# Designing a minibinder against S-adenosylmethionine decarboxylase

A surface that mixes acidic, basic and hydrophobic side chains poses a problem of matching. A binder must cover the nonpolar atoms while giving nearby charges either a partner or access to water. Our target, the S-adenosylmethionine decarboxylase proenzyme from Bacillota, offers such a surface, built from helices and a neighboring strand. The binder is a 69-residue miniprotein. All structures and binding effects described here are computed, not measured.

Target sequence: MRALGRHVLAEVYGCSFEILNDIKKVEEIMVKAALEAGAEIREVCFHKFSPQGVSGVVVISESHLAIHTWPELGYAAVDVFTCGERVNPWDACRYLTEKFKAADVHATEIERGVIEPPQAAAVNL

Starting binder: EEPYKVFVYMDDLDKDEAEAIAKALSEEGLKNPQVVKSSGGYMVVLVAELTEEEIEELAKKYGAKIEKR

Computed backbone of the complex, before any changes:
């Protein structure tokens, strides 16, 4: 493995106001997305904003999933960050976009933790 | 009878309820029921392979939400 983790960033469009503004439903969908990807869940934290919107995180053994919703725009910004080979972030992304009933999704994967060993030559004695 | 891959989800629990349910599910042979602290209280969540009869029994006994994967 060349990188420590895989980070899927998803733009989720055309969702219903009612789903995106429902903190319990958003939490349920995100938790199930983590389970679909094969993750072990450690903790969740979700917050409902006034007058609308939900932000939250699902902490998993191998990193996290995160979301912030703009129900008035039918839009959510989603992060799925996983480490190791066991958990597939695209399985989580597919599940949650289907359950939010997105009309359109634009998602990309970024490698995280591309680390090179320290070079001893700079301090040779 | 062919089993289904399912999510099992229970929410709005207090801590003692969630721990008791997770313990009971483990004793019934279900793998890795997870007690998760959340904004609405506690949840118990797991994935399982259950027959239709087992799904009906679990939903009735614990009030679980069960979704076929």
């Amino acid at each position: 493995m060349r990188a420590l983790g895989r980070h899927v960033l998803a733009e989720v469009y055309g969702c219903s106001f009612e789903i995106l503004n429902d903190i319990k439903k958003v939490e349920e969908i995100m938790v199930k997305a983590a389970l679909e990807a094969g993750a072990e869940i450690r903790e969740v934290c979700f917050h409902k904003f006034s007058p609308q919107g939900v932000s939250g995180v699902v902490v998993i053994s191998e990193s996290h999933l995160a979301i912030h919703t703009w129900p008035e725009l039918g839009y959510a910004a989603v992060d799925v960050f996983t480490c190791g080979e066991r958990v597939n972030p695209w399985d989580a992304c597919r599940y949650l976009t289907e359950k939010f009933k997105a009309a359109d999704v634009h998602a990309t994967e970024i490698e995280r933790g591309v680390i090179e060993p320290p070079q001893a030559a700079a301090v040779n004695l | 009878e062919e089993p289904y891959k399912v999510f099992v989800y229970m929410d709005d629990l207090d801590k003692d309820e969630a721990e008791a349910i997770a313990k009971a599910l483990s004793e019934e042979g279900l793998k890795n029921p997870q007690v998760v602290k959340s904004s609405g209280g506690y949840m118990v969540v797991l994935v399982a392979e259950l027959t239709e009869e087992e799904i009906e029994e679990l939903a009735k006994k614990y009030g679980a939400k069960i979704e076929k994967r």

In the starting model, binder Phe7, Tyr9 and Val45 lie against a target helix carrying Val31, Lys32 and Leu35. Binder Lys37 pairs backbone to backbone with target Val44, and binder Gln34 hydrogen-bonds to the backbone of target Ile41. Binder Asp11, Asp12, Glu67 and Arg69 form salt bridges.

Each design below carries substitutions in the binder and is compared with its parent, the best design up to that point. The starting binder is the first parent.

## The loop at position 39 and the binder's C-terminus

The substitution p.Ser39Thr is evaluated for its effect on binding, and the prediction is neutral. Ser39, in a binder loop, only grazes target Phe46, whereas threonine hydrogen-bonds to that residue's backbone. An added hydrogen bond need not be a gain, perhaps because it replaces one to water. The parent keeps serine.

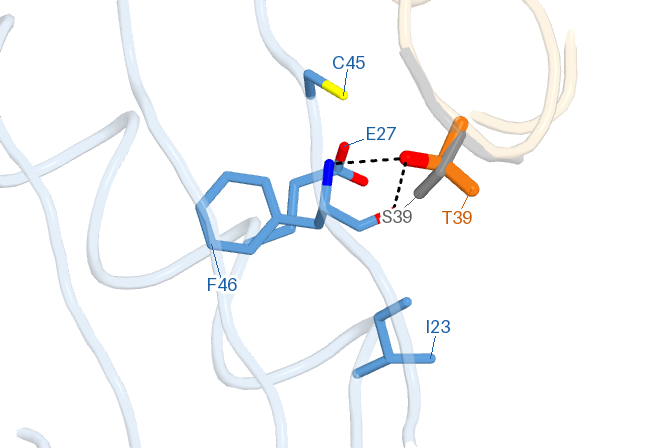
Close-up of p.Ser39Thr, with the old side chain in gray, the new one in orange, and target Ile23, Glu27, Cys45 and Phe46 in blue. These views use one predicted model apiece and draw its polar contacts as dashes; only those that persist from model to model count as bonds in the text.

For the design combining p.Ser39Thr and p.Arg69Ala, the prediction is weaker binding. Thr39 makes the same hydrogen bond as before, but alanine at the binder's last position gives up the salt bridge to target Glu36. Binder Lys5 now pairs with that glutamate, apparently without making up the loss. Since the threonine alone is neutral, removing the arginine is the likely cause. Neither change is kept.

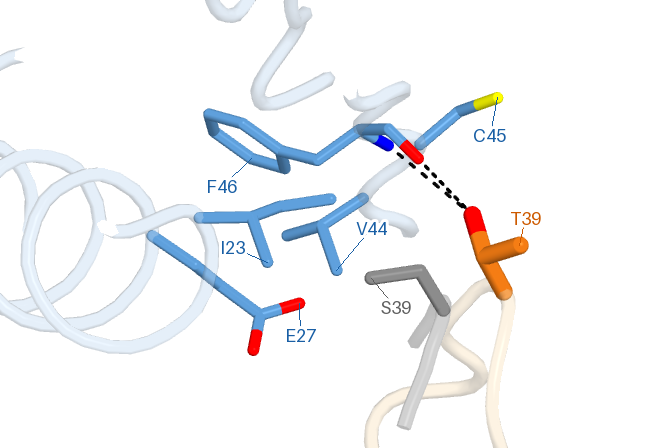
The p.Ser39Thr site in the double variant, with target Ile23, Glu27, Val44, Cys45 and Phe46.

The p.Glu67Met variant is predicted to bind far worse. Glu67, on the binder's fourth strand, forms salt bridges with target Lys32 and Lys99 and a hydrogen bond with target Tyr95. With methionine, the complex cannot be modelled reliably. Methionine has similar reach but no charge, which suggests that the carboxylate is what matters. Glutamate stays.

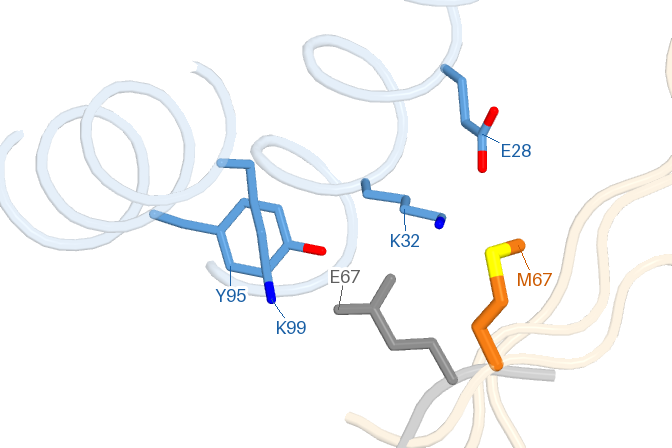
The p.Glu67Met substitution, with target Glu28, Lys32, Tyr95 and Lys99.

The computed effect of p.Arg69Gln on binding is detrimental. The salt bridge to target Glu36 becomes a hydrogen bond, while binder Lys5 pairs with that glutamate and binder Val45 gains contact with target Val31. Taken with the alanine result, this suggests that position 69 benefits from a positive charge, for which a neutral amide is a poor replacement. Arginine stays.

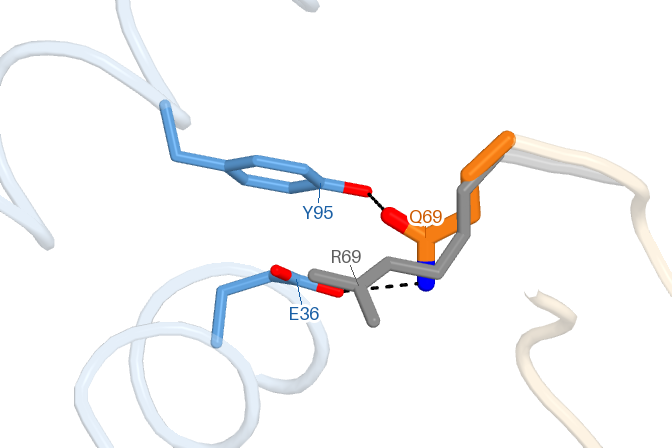
The p.Arg69Gln substitution, with the old binder superimposed on the new pose and target Glu36 and Tyr95 shown.

## The sheet facing target Leu35

Predicted binding strength for the p.Phe7Tyr variant seems level with the parent's. Phe7, on the binder's first strand, rests against target Lys32, Leu35, Glu36 and Tyr95. Tyrosine keeps these neighbors and hydrogen-bonds to the glutamate. That bond may only repay the cost of taking the hydroxyl out of water, and the substitution is not adopted.

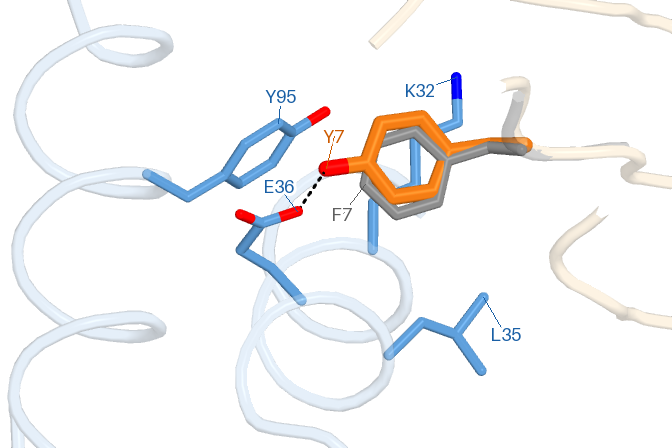
The p.Phe7Tyr substitution, with target Lys32, Leu35, Glu36 and Tyr95.

Relative to the parent, p.Val47Phe is expected to bind far worse. Val47, on the binder's third strand, brushes target Leu35, and the larger phenylalanine makes no consistent contact with the target. Losing so light a touch hardly explains the result. The ring may instead disturb the binder's own packing. Valine is retained.

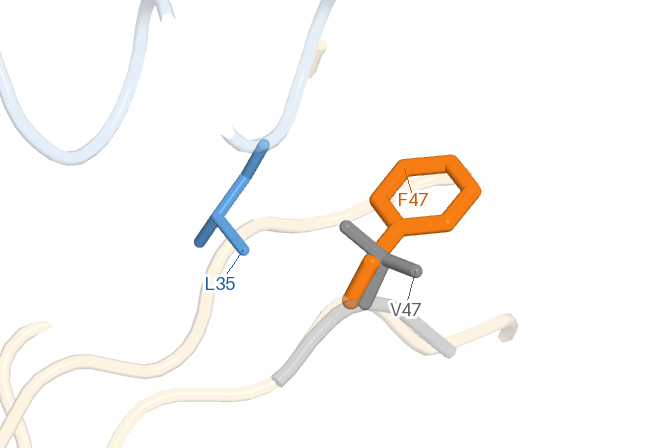
The p.Val47Phe substitution, with target Leu35.

## Around target Lys24, Lys32 and Lys99

When p.Asp12Asn is evaluated, the predicted effect on binding is unfavorable. Asp12, in a binder loop, forms a salt bridge with target Lys24, while asparagine scarcely meets that lysine. The two side chains are nearly the same shape, so the loss most plausibly reflects the missing charge. Aspartate stays.

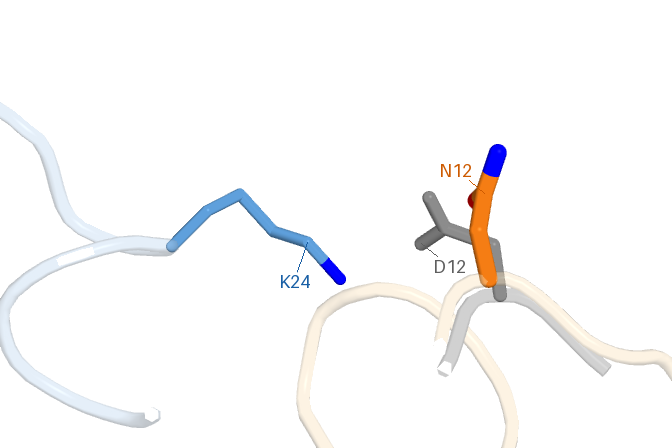
The p.Asp12Asn substitution, with target Lys24.

For p.Glu67Lys, the prediction is much weaker binding. The glutamate's bonds to target Lys32, Lys99 and Tyr95 disappear, and a positive charge now sits close to Lys32. Binder Tyr9 also loses its contact with Lys32. Reversing the charge appears both to replace attraction with repulsion and to unsettle nearby packing. The parent is unchanged.

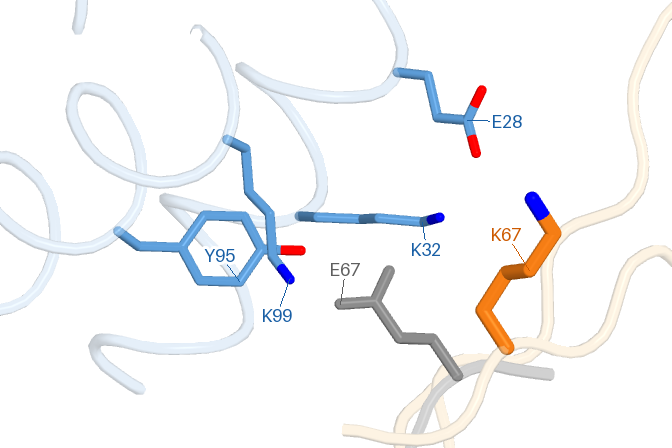
The p.Glu67Lys substitution, with target Glu28, Lys32, Tyr95 and Lys99.

The design with p.Val45Leu and p.Glu67Arg is predicted to bind far worse, and it yields no dependable arrangement of the two proteins. Leucine enlarges a third-strand side chain that touches target Leu35, and arginine again puts a cation where the target presents lysines. The earlier results at position 67 make arginine a suspect, but the leucine's share is unknown. Both are discarded.

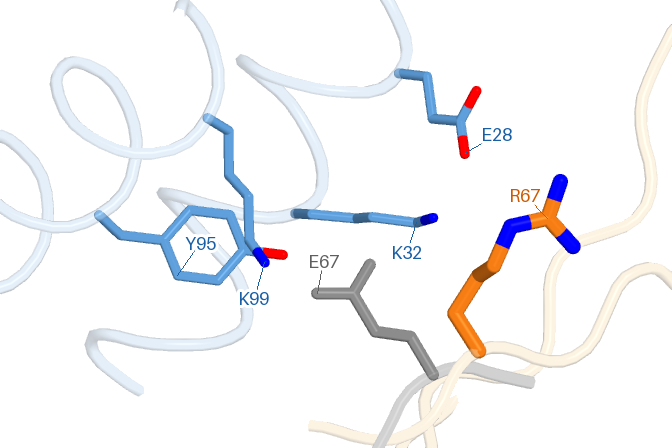
The p.Glu67Arg site in the double variant, with target Glu28, Lys32, Tyr95 and Lys99.

The joint effect of p.Phe7Leu and p.Glu67Gln on binding is computed to be strongly detrimental. Leucine replaces the ring beside target Leu35 and Tyr95, and glutamine keeps the shape of Glu67 without the charge that pairs with the target's lysines. No trustworthy pose emerges, and this design alone cannot apportion the blame. It is set aside.

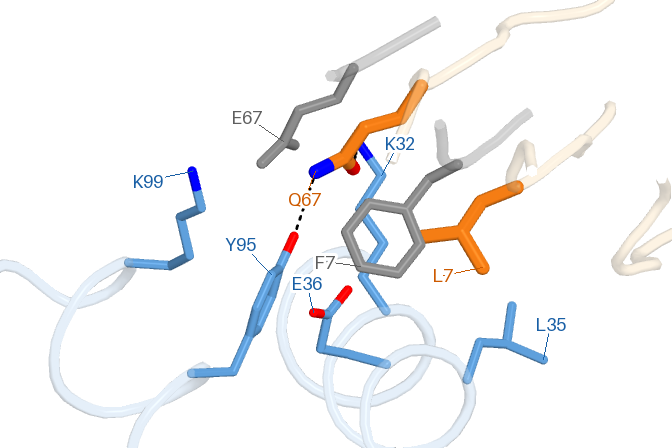
The p.Phe7Leu and p.Glu67Gln substitutions, with target Lys32, Leu35, Glu36, Tyr95 and Lys99.

## Near target Glu27

Predicted binding strength for the p.Met43Tyr variant seems lower than the parent's. Met43, on the binder's third strand, lies against target Val44. Tyrosine instead contacts target Val31 and hydrogen-bonds to target Glu27. Binder Ser38 also bonds to Glu27, but binder Asp11 loses its salt bridge to target Lys24. The rigid ring may shift the interface at a cost that the new bonds cannot cover. Methionine stays.

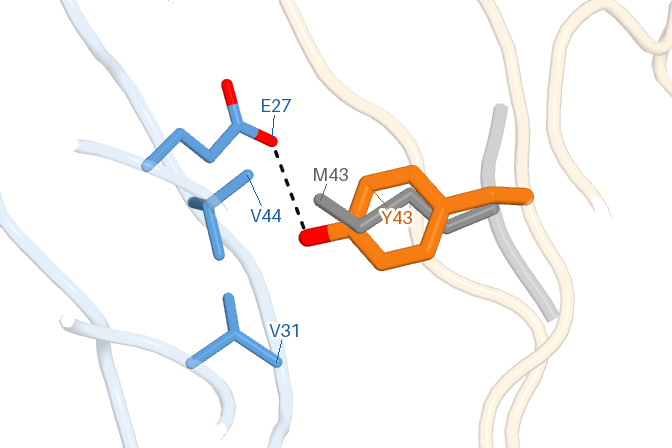
The p.Met43Tyr substitution, with target Glu27, Val31 and Val44.

Relative to the parent, p.Gly40Arg is expected to bind better. Gly40, in a binder loop, has no lasting contact with the target. Arginine reaches across to form a salt bridge with target Glu27 and lies along target Lys24. This brings two positive charges near each other, but the new ion pair and packing appear to outweigh the repulsion. This design becomes the parent.

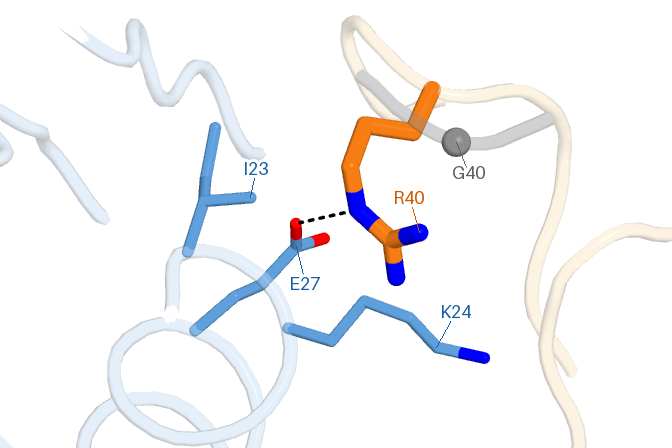
The p.Gly40Arg substitution, with target Ile23, Lys24 and Glu27.

## Strands 1 and 3 against the target helix

The pair p.Phe7Ile and p.Tyr9Pro is evaluated together, and the predicted effect on binding is strongly unfavorable. Both aromatic rings leave the first strand, including the tyrosine that covers target Glu28, Val31 and Lys32, and the binder's placement becomes uncertain. Proline lacks a backbone NH and often disrupts strands, although its effect cannot be separated from the isoleucine's. Neither is kept.

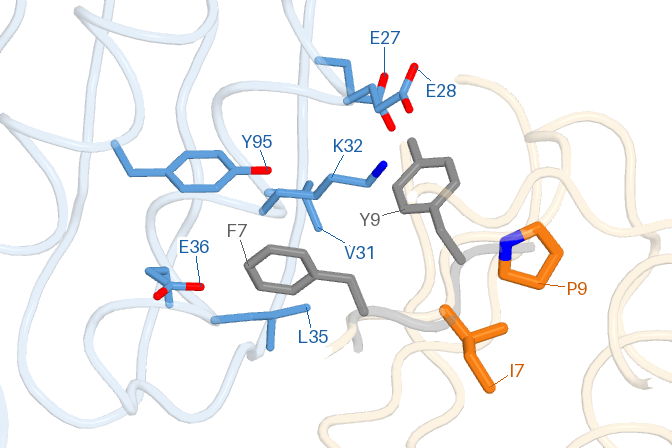
The p.Phe7Ile and p.Tyr9Pro substitutions, with target Glu27, Glu28, Val31, Lys32, Leu35, Glu36 and Tyr95.

For p.Phe7Leu on its own, the prediction is stronger binding. Leucine touches the same target residues as phenylalanine: Lys32, Leu35, Glu36 and Tyr95. The differences lie elsewhere. Binder Val47 settles against target Leu35, binder Met43 meets target Glu27, and binder Lys5 pairs with target Glu36. Binder Glu67 also escapes the like charge of target Glu28.

The smaller side chain may let the sheet sit more snugly. The result also points to glutamine as the problem in the earlier pairing with p.Glu67Gln, although that design lacked Arg40. Leu7 joins Arg40 in the new parent.

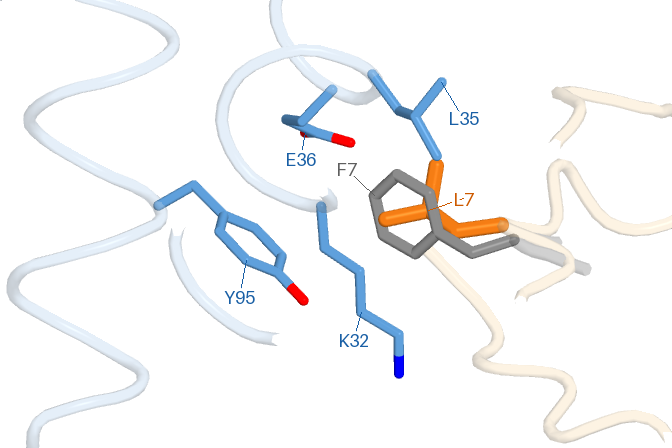
The p.Phe7Leu substitution, with target Lys32, Leu35, Glu36 and Tyr95.

The p.Met43Leu variant is predicted to bind about as well as the parent. Leucine keeps methionine's contact with target Val31 but not with target Glu27. Binder Lys65 gains packing against target Glu28, while binder Lys5, Val36 and Val47 lose contacts with target Glu36, Val44 and Leu35, respectively. Position 43 seems to accept either aliphatic side chain more readily than tyrosine. Methionine remains.

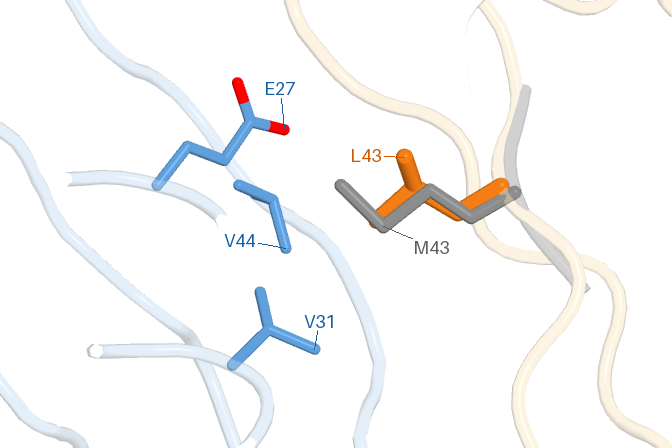
The p.Met43Leu substitution, with target Glu27, Val31 and Val44.

## Charged and nonpolar contacts across the sheet

The computed effect of p.Lys5Arg with p.Glu67Asp on binding is favorable. On the first strand, Arg5 keeps the salt bridge to target Glu36 and adds a hydrogen bond to its backbone. The shorter Asp67 retains the bonds to target Lys99 and Tyr95, but now rests against target Lys32 without forming a salt bridge.

Nearby, binder Lys65 trades its salt bridge with target Glu28 for packing, and its backbone hydrogen-bonds to Lys32. Binder Val36 loses contact with target Val44. Both substitutions preserve charge while changing geometry, which may refine the fit, but neither can be credited separately. Both pass into the new parent.

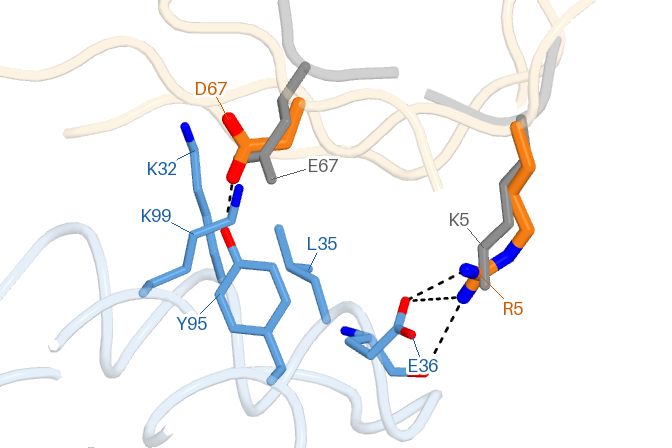
The p.Lys5Arg and p.Glu67Asp substitutions, with target Lys32, Leu35, Glu36, Tyr95 and Lys99.

Predicted binding strength for the p.Val45Ala variant seems far below the parent's. Alanine still touches target Leu35, as valine does, so the contacts alone do not explain the drop. Removing two methyl groups may leave a cavity, and alanine is also less suited to a strand. Valine stays.

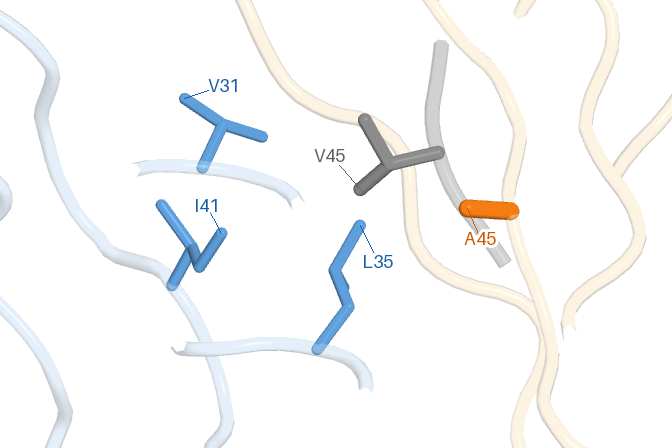
The p.Val45Ala substitution, with target Val31, Leu35 and Ile41.

Relative to the parent, p.Gln34Leu with p.Val45Leu is expected to bind far worse, and no reliable complex is obtained. Leucine at position 34, on the second strand, cannot reproduce glutamine's hydrogen bond to the backbone of target Ile41. Leucine at position 45 may crowd target Leu35, but it is never tested alone. Either could be responsible, and both are dropped.

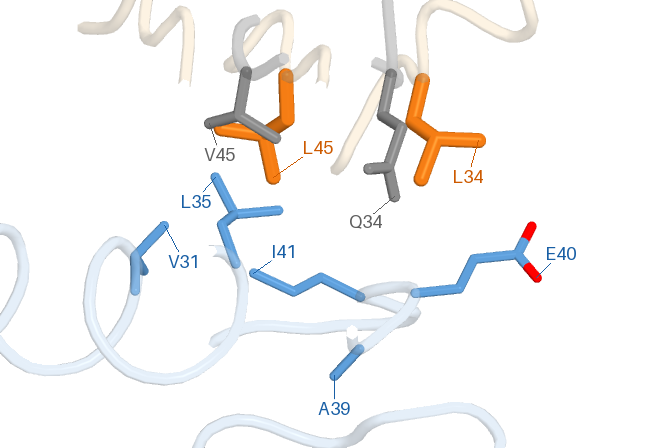
The p.Gln34Leu and p.Val45Leu substitutions, with target Val31, Leu35, Ala39, Glu40 and Ile41.

When p.Arg40Glu and p.Leu46Pro are evaluated together, the predicted effect on binding is strongly unfavorable. In the parent, Arg40 lies against target Ile23 and Lys24 and pairs with target Glu27, while Leu46 only skims target Leu35. The variant has no well-defined pose. Glutamate could be repelled by Glu27, and proline could break the binder's third strand, so the cause is unresolved. The parent stands.

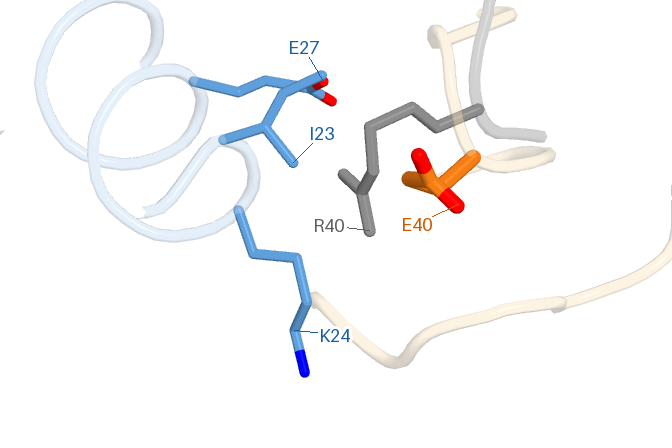
The p.Arg40Glu site in the double variant, with target Ile23, Lys24 and Glu27.

## What the site asks of a binder

The best design carries p.Lys5Arg, p.Phe7Leu, p.Gly40Arg and p.Glu67Asp. It is predicted to bind far better than the starting binder, and its interface is modelled with confidence.

Final binder: EEPYRVLVYMDDLDKDEAEAIAKALSEEGLKNPQVVKSSRGYMVVLVAELTEEEIEELAKKYGAKIDKR

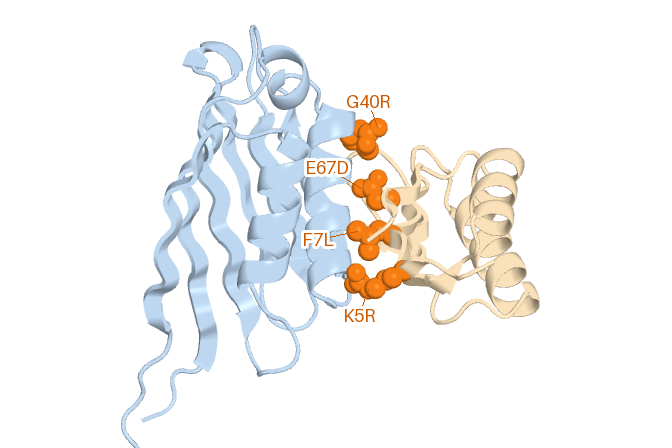
The whole final complex, with the target in pale blue, the binder in pale orange, and side chains that differ from the start as orange spheres.

The predictions favor a closely fitted nonpolar center over target Val31 and Leu35. Leucine does better than either aromatic residue tested at binder position 7, valine suits positions 45 and 47, and methionine or leucine serves at 43. Binder Tyr9 also covers the helix, while Gln34, Lys37 and Ser39 hydrogen-bond to the target's backbone along its strand and the adjoining loop, though the value of these contacts is not isolated.

Around that center, the predictions favor complementary charges. Binder position 67 calls for a carboxylate facing target Lys32, Tyr95 and Lys99, and position 12 for aspartate facing target Lys24. Arginine is favored at position 40, opposite target Glu27, and at position 69, opposite target Glu36. Arg5 also engages Glu36, though its support comes only in combination with Asp67.

The changes to avoid, by these predictions, are removing or reversing the charge at position 67, neutralizing positions 12 or 69, shrinking Val45, and placing aromatic rings at 43 or 47. Proline in a strand is also suspect, though it is tested only alongside other substitutions. An extra hydrogen bond alone is no assurance of improvement, and the modelled gains come with matched charges and a closer fit.